User: The target is HhH-GPD domain-containing protein, from Chloroflexota; the sequence may be one domain of it.
Target sequence: MNYNPNNVSDITCKISFSRMRQLNRSAVTLLSERLQPDCPSYNKPISELPTPEKLVTEITANCKADQTYINSDMPIKEMIFRILLTSKNKPRTISNIHKVLTATWSTPIKPITLSQLSLAKVLESDDYYGFEISNP
Starting binder, a minibinder and our first template: MDAEELRGMSVEELQRLRWAAEWIIDLFRYMPGSELSAEQQAAVDELARLAGKGSPEERLRRLAAGDPEALREIERMRDLIEELLRARR

Predicted complex (target, then binder):
Amino acid sequence: MNYNPNNVSDITCKISFSRMRQLNRSAVTLLSERLQPDCPSYNKPISELPTPEKLVTEITANCKADQTYINSDMPIKEMIFRILLTSKNKPRTISNIHKVLTATWSTPIKPITLSQLSLAKVLESDDYYGFEISNP
Amino acid sequence: MDAEELRGMSVEELQRLRWAAEWIIDLFRYMPGSELSAEQQAAVDELARLAGKGSPEERLRRLAAGDPEALREIERMRDLIEELLRARR
């Protein structure tokens, strides 16, 4: 998908479980790795884990209060993955994701300059997390 | 790449290397010249060592120059690390 400054900020991103399957990733596995001790499914064996949708619900309910759950030491796509997981995987605009990332990078230790256009390209280049990009 | 050494690593170490591979791919491809944190640099050095073929220094130079093959080697390592993590669940 080709982007320009006039159309990029309103493009949306969400996690797609079908895209994960196309990438040979298990949604249950990826989501279980992002559980915290307060999540009901934490430390359960893979055979006992609920649906991916229920795992997102657990993450949204139990992980957003932890200020270290999303931090600037993470890769950009990992941060975005967790941003979506802590907001019920509702589609979020590139401009909104960019604002959240910029706020997370406000520390003086690791200033990264990332344009909304580059952010869209990073998400489109994803071959691991299952991000799905949609025009409004 | 040194698949046997990767298989001997803990889940925590494999997760750290998986993250490092994502940092490298995104930063070198879309934010060339970005300053790496000490943690990011250490992981980049370790990934260059684990690739097993050729000089780690030469691999780091190719990555910094944005060499597409050097980046694909990192992508292949990331995929192997994910497979190893998946097998441990």
Everything said here about structure or binding comes from computer prediction, and none of it has been measured. Take Arg29Ile + Leu85Tyr first, near the end of the binder's helix 2 and on its helix 5. Is this variant expected to keep, gain or lose binding to the target?

Reply: It is predicted to keep it, ranking about level, so the template stays as it is. Arg29 only grazes the target's Ser125, while Ile29 rests against the target's Lys121, Val122 and Ser125. Tyr85 likewise gains contact with the target's Glu33, which Leu85 hardly reached. But the neighbouring binder residue Tyr30 gives up Lys121 and Ser125 and picks up Leu114, which Met31 loses. The new contacts are probably offset by those lost next door.

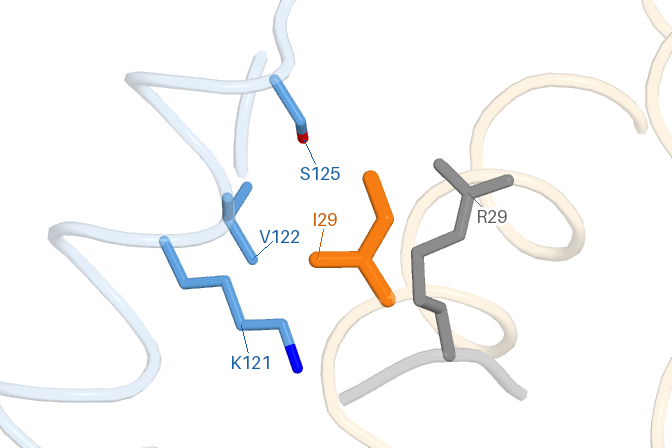
Close-up of the Arg29Ile edit, with the old side chain in gray, the new one in orange and the target's Lys121, Val122 and Ser125 in blue. These views use one predicted model apiece and draw its polar contacts as dashes; the description keeps to bonds found in a majority of the models.

User: What does Arg18Ile + Arg89Tyr do to the binder's affinity for the target? One residue is on helix 2, the other at the far end of the chain.

Reply: It is predicted to lower it, so the template is unchanged. In the template, Arg18 hydrogen-bonds to the target's Tyr128 and lies against it. Arg89 sits against the target's Thr29 and Ile46 and forms a salt bridge with its Glu33. With both replaced, the model finds no placement it can trust, so there are no new contacts to read. Both edits remove a positive charge, which probably matters beside Glu33, but the pair can't be split into separate costs.

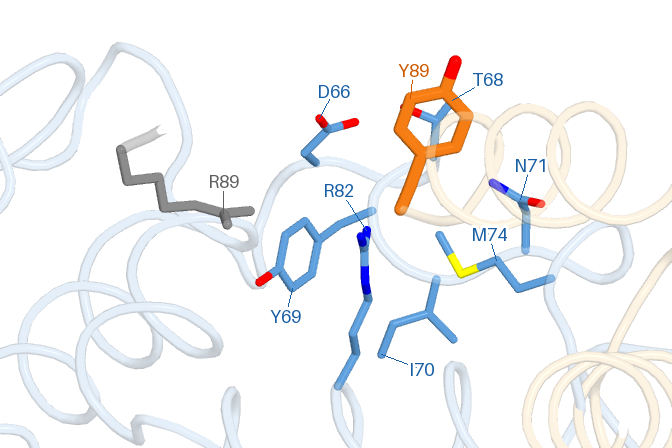
Close-up of Arg89Tyr, with the variant laid onto the earlier design's pose and the target's Asp66, Thr68, Tyr69, Ile70, Asn71, Met74 and Arg82 drawn.

User: Now Arg18Trp + Tyr30Gln, both on helix 2. Can this variant out-bind the template?

Reply: No, the prediction is that it falls short, and the template stands. Arg18 has the same Tyr128 contacts as before. Tyr30 lies against the target's Lys121, Val122 and Ser125, a patch that is partly greasy. Again the modelled pose is not reliable enough to show what Trp18 or Gln30 would touch. Glutamine is polar and has no aromatic ring, so it is probably a poorer partner for Val122, though the Arg18 edit may share the blame.

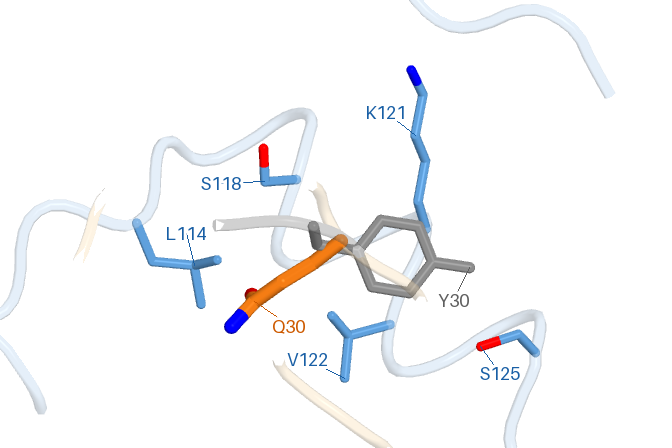
Close-up of Tyr30Gln, with the target's Leu114, Ser118, Lys121, Val122 and Ser125 drawn.

User: Next is a triple edit, Met31Val + Asp79Asn + Arg89Asn. Is it correct to say that it outperforms the template in binding the target?

Reply: Incorrect; it is predicted to underperform by a wide margin, and the template is kept. Met31, in the loop after helix 2, touches the target's Ile76 and Leu114. Asp79 on helix 5 forms a salt bridge with the target's Arg25, and Arg89 has the Thr29, Ile46 and Glu33 contacts already described. No dependable pose replaces them. Asn79 and Asn89 are both uncharged, so two salt bridges are presumably lost at once, but the three edits can't be ranked by harm.

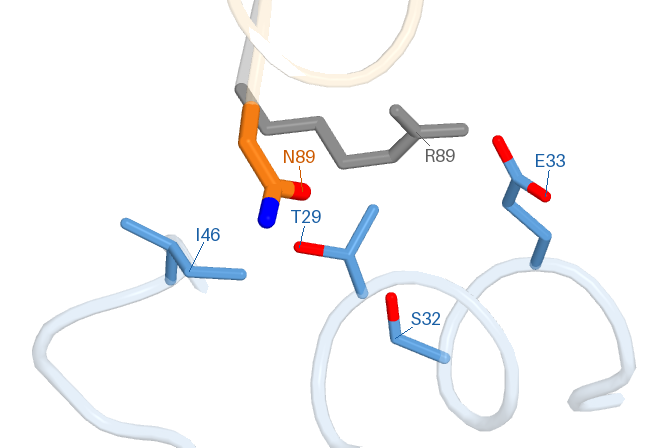
Close-up of Arg89Asn, with the variant laid onto the earlier design's pose and the target's Thr29, Ser32, Glu33 and Ile46 drawn.

User: Can Trp23Glu + Arg89Tyr be regarded as beneficial for engagement of the target?

Reply: No, it is predicted to be strongly detrimental, and the template does not move. Trp23, in the middle of helix 2, lies against the target's Met74 and Pro75, and its side chain hydrogen-bonds to the backbone of Asp73. The model has no trustworthy pose for the variant. Glutamate is smaller and negatively charged, so it probably suits that greasy surface, with Asp73 beside it, much less well. Arg89Tyr was also part of an earlier losing pair, so Trp23Glu can't take all the blame.

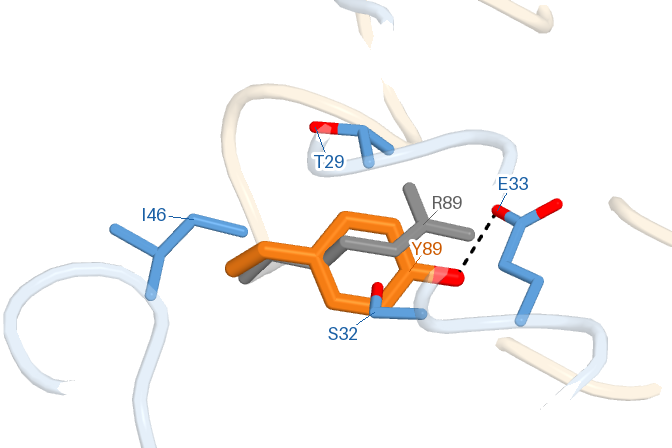
Close-up of Arg89Tyr, with the target's Thr29, Ser32, Glu33 and Ile46 drawn.

User: What about Gln15Arg + Glu82Arg, on helices 2 and 5? Is the variant expected to keep, gain or lose binding?

Reply: It is predicted to gain binding, and it becomes the new template. Glu82 hydrogen-bonds to the target's Tyr128 and lies against it, but sits near Glu33, which is also negative. Arg82 keeps the contact with Tyr128 and forms a salt bridge with the target's Asp127, though it now sits near the positive Arg25. Arg15 shows no steady contact here. Elsewhere, Arg18 no longer lies against Tyr128, and Glu22 loses a salt bridge with Lys77. The opposite charges of Arg82 and Asp127 are a likely source of the gain, but the two edits arrived together.

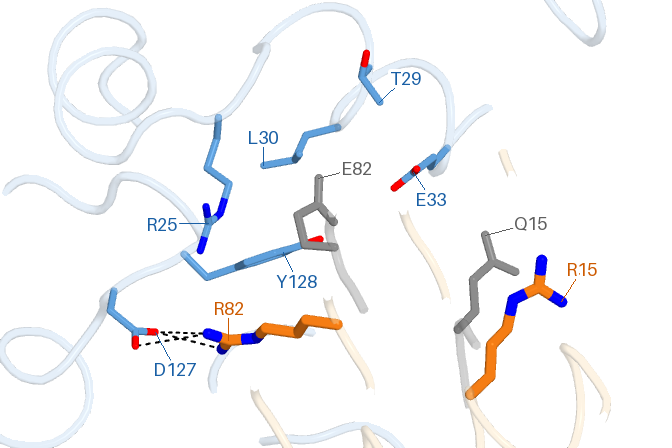
Close-up of Glu82Arg and Gln15Arg, with the target's Arg25, Thr29, Leu30, Glu33, Asp127 and Tyr128 drawn.

User: From that template, what does Glu35Pro + Arg82Asp + Arg88Lys do to affinity?

Reply: It is predicted to lower it greatly, so the template stays. Asp82 still touches the target's Tyr128 and now pairs with Arg25, but the salt bridge with Asp127 is gone. Pro35, in the loop before helix 3, moves from grazing Ile109 and Lys110 to resting against Pro111. Residue 88 has no steady contact either way. Arg15 even gains a salt bridge with Glu33. Putting a negative charge near Asp127 is a plausible cost, but the contacts alone don't account for so large a drop, and three edits are mixed here.

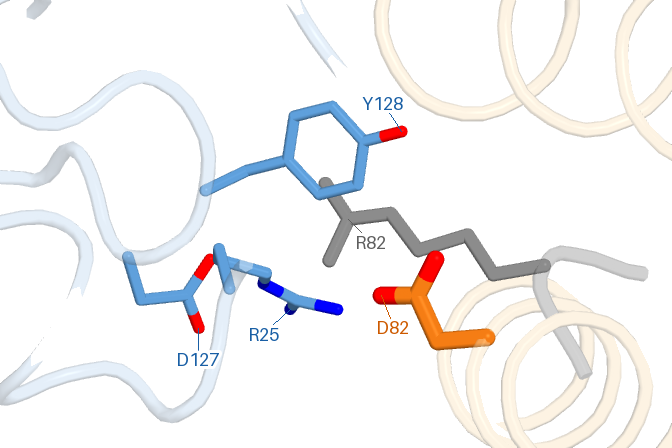
Close-up of Arg82Asp, with the target's Arg25, Asp127 and Tyr128 drawn.

User: Now a set that sits away from the target: Ala3Glu on helix 1, with Pro68Glu + Arg86Ala on helix 5. Can it out-bind the template?

Reply: Yes, it is predicted to, and it takes over as the template. None of the three positions has a steady target contact before or after. The one gain recorded is at another binder residue, Arg18, which now forms a salt bridge with the target's Glu33. That pairing of opposite charges may help, but the contacts don't show how the edits bring it about, or which of them matters.

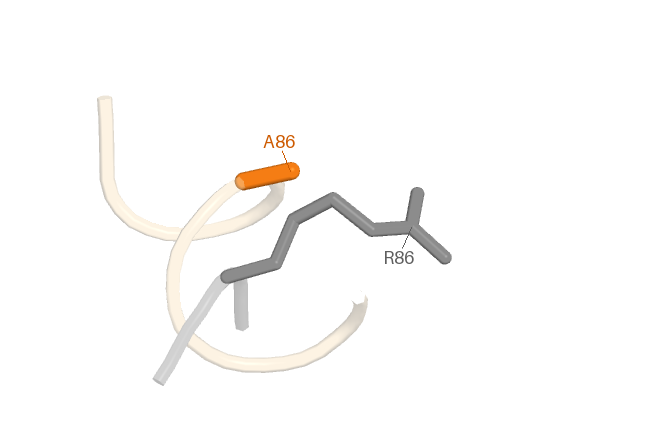
Close-up of Arg86Ala, where no target residue is close enough to be drawn.

User: Ala48Leu is a single edit on helix 3. Is it correct to say that it outperforms the template?

Reply: Correct; it is predicted to outperform it, and it becomes the template. Residue 48 doesn't touch the target as alanine or as leucine. The changes appear on helix 2. Trp23 now rests against the target's Asp73, and the side chain of Asp26 swaps its salt bridge with Lys77 for contact with Ile76, including a hydrogen bond to that residue's backbone. Leucine is larger and greasier than alanine, so it may steady the binder itself, but that is a guess the contacts can't confirm.

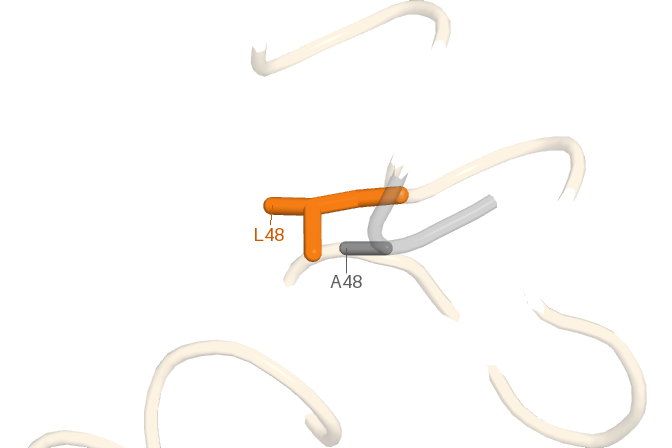
Close-up of Ala48Leu, where no target residue is close enough to be drawn.

User: Arg82Glu puts the starting residue back at that position. Can it be regarded as beneficial?

Reply: No, it is predicted to be detrimental, and the template holds. Glu82 regains its hydrogen bond to the target's Tyr128, but it loses the salt bridge with Asp127 and again sits near the negative Glu33. Glu22 and Asp26 both gain salt bridges with Lys77, and still the variant ranks lower. As the only edit, it isolates the position: arginine is favored here, probably because its charge is opposite to that of Asp127.

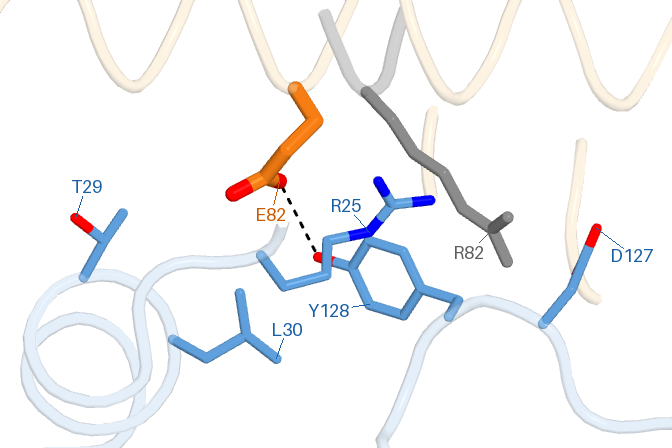
Close-up of Arg82Glu, with the target's Arg25, Thr29, Leu30, Asp127 and Tyr128 drawn.

User: Then Arg78Ile + Arg82Phe, two neighbours on helix 5. Keep, gain or lose?

Reply: It is predicted to lose binding, and by a lot; the template is unchanged. Arg78 and Arg82 each form a salt bridge with the target's Asp127, and Arg82 also lies against Tyr128. Ile78 and Phe82 have no steady target contact, and the whole modelled pose shifts. Arg18 loses its salt bridge with Glu33 as well. Neither new side chain carries a charge, so Asp127 is probably left without a partner. The share of each edit is unknown.

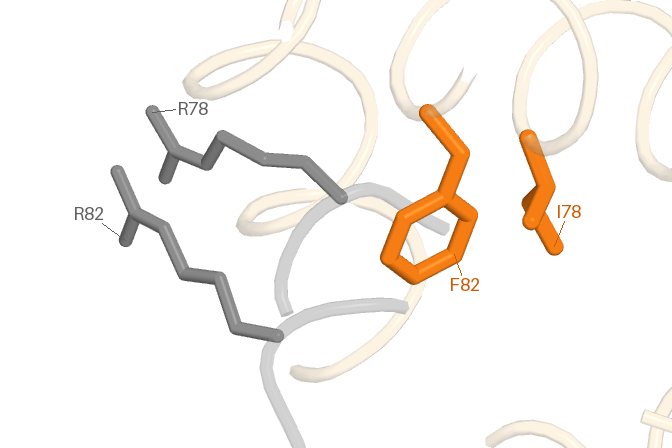
Close-up of Arg82Phe and Arg78Ile, with the old binder laid onto the new pose and no target residue close enough to be drawn.

User: What does Arg89Asp alone do to the binder's affinity?

Reply: It is predicted to lower it, and the template stays. Arg89 now rests against the target's Thr29 and Ile46 and hydrogen-bonds to Ser32. Asp89 keeps Thr29, with a hydrogen bond, but loses Ile46 and Ser32. Aspartate is shorter and negative, and probably can't replace arginine's reach and positive charge. This round tests position 89 by itself, and it agrees with the earlier losses that included Arg89Tyr or Arg89Asn.

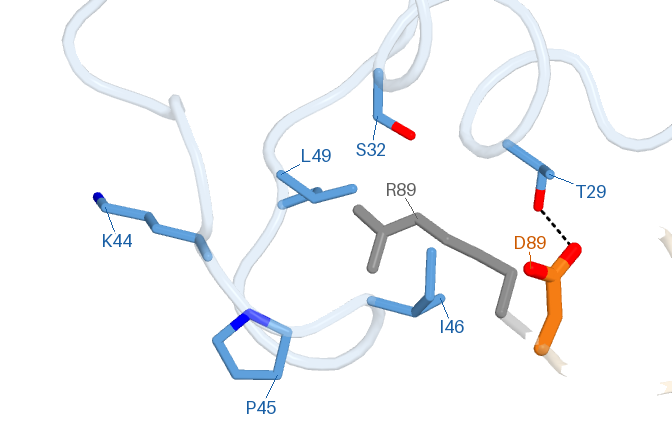
Close-up of Arg89Asp, with the target's Thr29, Ser32, Lys44, Pro45, Ile46 and Leu49 drawn.

User: Asp79Arg reverses a charge on helix 5. Can it out-bind the template?

Reply: No, it is predicted to tie, so the template is kept. In the current template, Asp79 no longer pairs with Arg25 and instead sits near the target's Asp127, which is also negative. Arg79 removes that clash of charges but makes no steady contact of its own, and nearby Arg78 loses its salt bridge with Asp127. The two changes may roughly cancel.

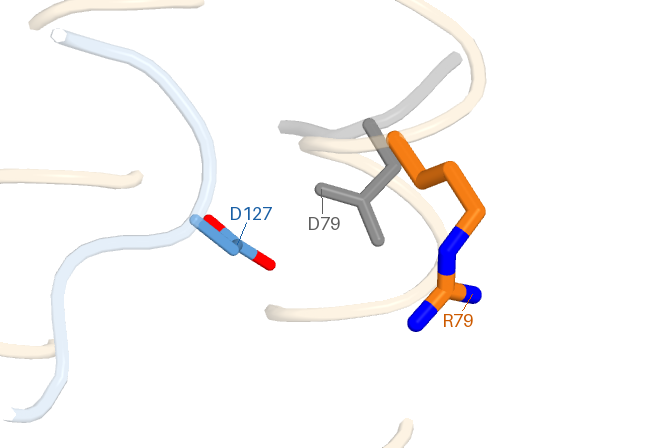
Close-up of Asp79Arg, with the target's Asp127 drawn.

User: Glu35Lys changes the loop before helix 3. Is it correct to say that it outperforms the template?

Reply: Incorrect; performance is predicted to be on par, and the template remains. Glu35 only skims the target's Lys110, and Lys35 does little more, skimming Ile109 and Lys110. Gln40 gains some contact with Asp73. With so little touching at position 35, its charge probably counts for little.

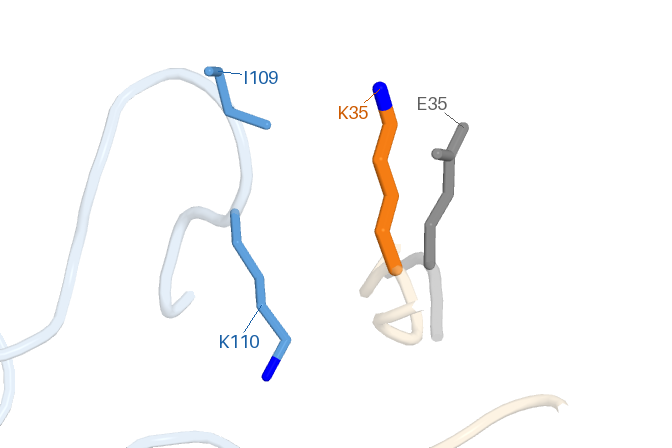
Close-up of Glu35Lys, with the target's Ile109 and Lys110 drawn.

User: Can Glu22Phe, on helix 2, be regarded as beneficial for engagement?

Reply: No, it is predicted to be severely detrimental, and the template stands. Glu22 lies against the target's Pro75, with Lys77 nearby. An aromatic ring might look like a good match for a proline, yet the model finds no pose to trust for Phe22. The bulky, uncharged ring probably doesn't suit this spot, and since the edit is alone, the loss belongs to it.

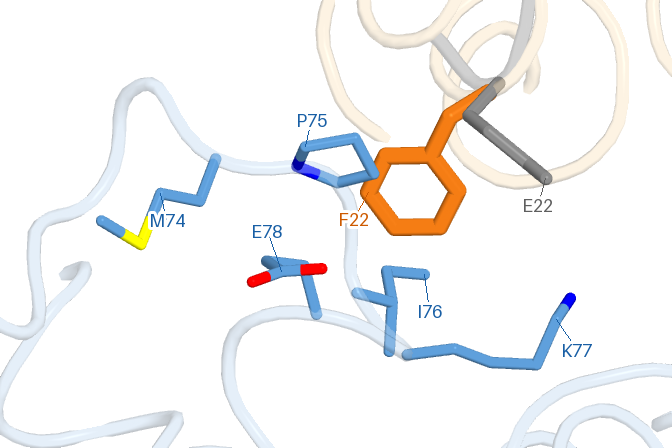
Close-up of Glu22Phe, with the variant laid onto the earlier design's pose and the target's Met74, Pro75, Ile76, Lys77 and Glu78 drawn.

User: Gln40Tyr, on helix 3: keep, gain or lose?

Reply: It is predicted to lose binding heavily, and the template does not change. The side chain of Gln40 hydrogen-bonds to the backbone of the target's Asp73. Tyr40 keeps that bond, adds one to the backbone of Met74, and rests against both residues. Elsewhere, though, Arg15 loses its salt bridge with Glu33, and Asp26 trades its Ile76 contacts for a salt bridge with Lys77. The larger ring may disturb its surroundings; more contact at one position is no guarantee of a better design.

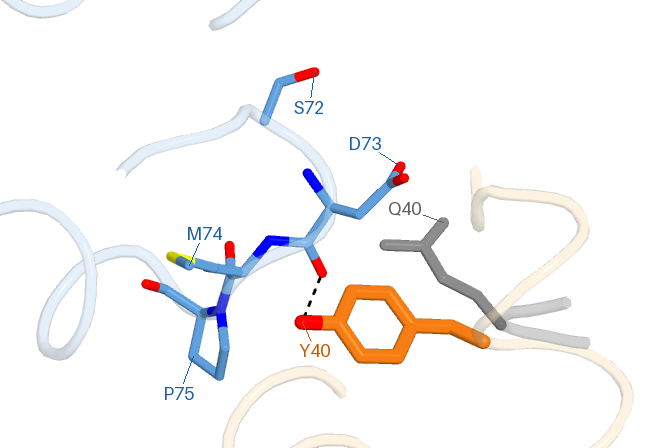
Close-up of Gln40Tyr, with the target's Ser72, Asp73, Met74 and Pro75 drawn.

User: And Glu35Arg + Arg82Met? What happens to affinity?

Reply: It is predicted to fall sharply, and the template stays. Met82 still rests against the target's Tyr128 but has no charge to pair with Asp127. Arg35 only skims Ile109 and Lys110, much as Lys35 did. Arg18 swaps its salt bridge with Glu33 for one with Glu78. Losing the charge at position 82 is the likelier cause, since Glu35Lys alone made no real difference, but the pair doesn't prove it.

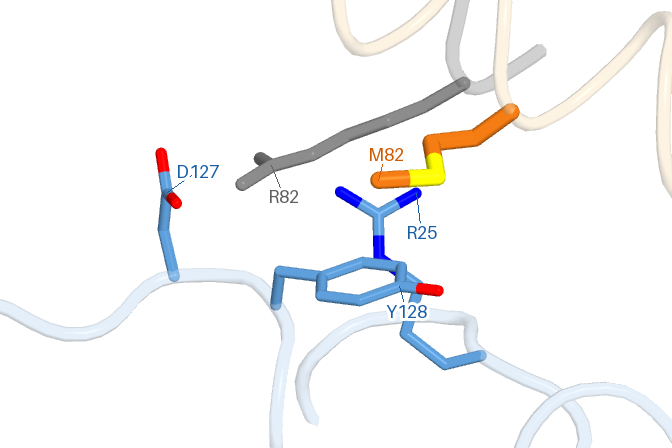
Close-up of Arg82Met, with the target's Arg25, Asp127 and Tyr128 drawn.

User: Which design is the overall best, then, and what does this target want from a binder?

Reply: The best is the template set by Ala48Leu. It also carries Gln15Arg, Glu82Arg, Ala3Glu, Pro68Glu and Arg86Ala, and it is predicted to bind far better than the starting design.
Final binder sequence: MDEEELRGMSVEELRRLRWAAEWIIDLFRYMPGSELSAEQQAAVDELLRLAGKGSPEERLRRLAAGDEEALREIERMRDLIRELLAARR

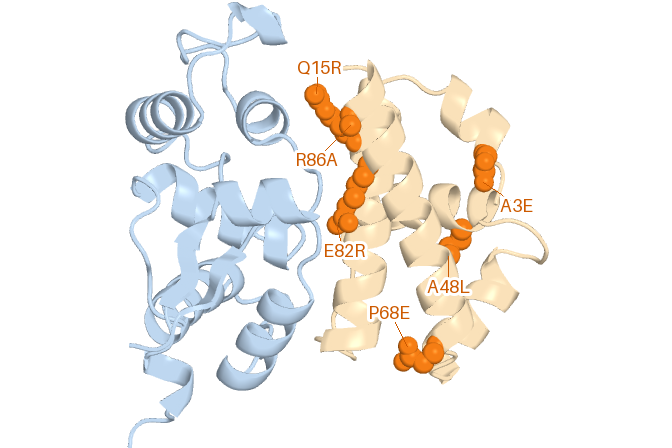
The whole final complex, with the target in pale blue, the binder in pale orange, and the side chains that differ from the start shown as orange spheres.

User: Which positions carry the interface, and what should a designer avoid?

Reply: The predictions favor arginine at binder position 82, facing the target's Asp127 and Tyr128. Glutamate alone there is worse, and aspartate, phenylalanine and methionine all appear in losing sets. Arg78 pairs with the same Asp127, though it was replaced only alongside Arg82. At the chain's end, keep Arg89, which reaches Thr29, Ser32 and Ile46; aspartate is worse by itself. Arg15 and Arg18 suit the negative Glu33, with the evidence for each coming from combined edits.

On helix 2, keep large aromatic side chains at Trp23, against Asp73 and Pro75, and at Tyr30, against Lys121 and Val122; both were tested only in pairs. Trp19, against Met74, Pro75 and Glu78, was never varied. Met31 touches Ile76 and Trp105, but its one test was in a triple edit. Keep Glu22 and Gln40 as they are, since a bulky ring at either is predicted to cost a great deal.

Positions 35 and 79 look more tolerant: Glu35Lys and Asp79Arg each change little. Avoid placing negative charge near Asp127 or Glu33, removing the arginines that face them, or judging an edit by its own contacts alone. Ala48Leu never touches the target, yet it is predicted to help.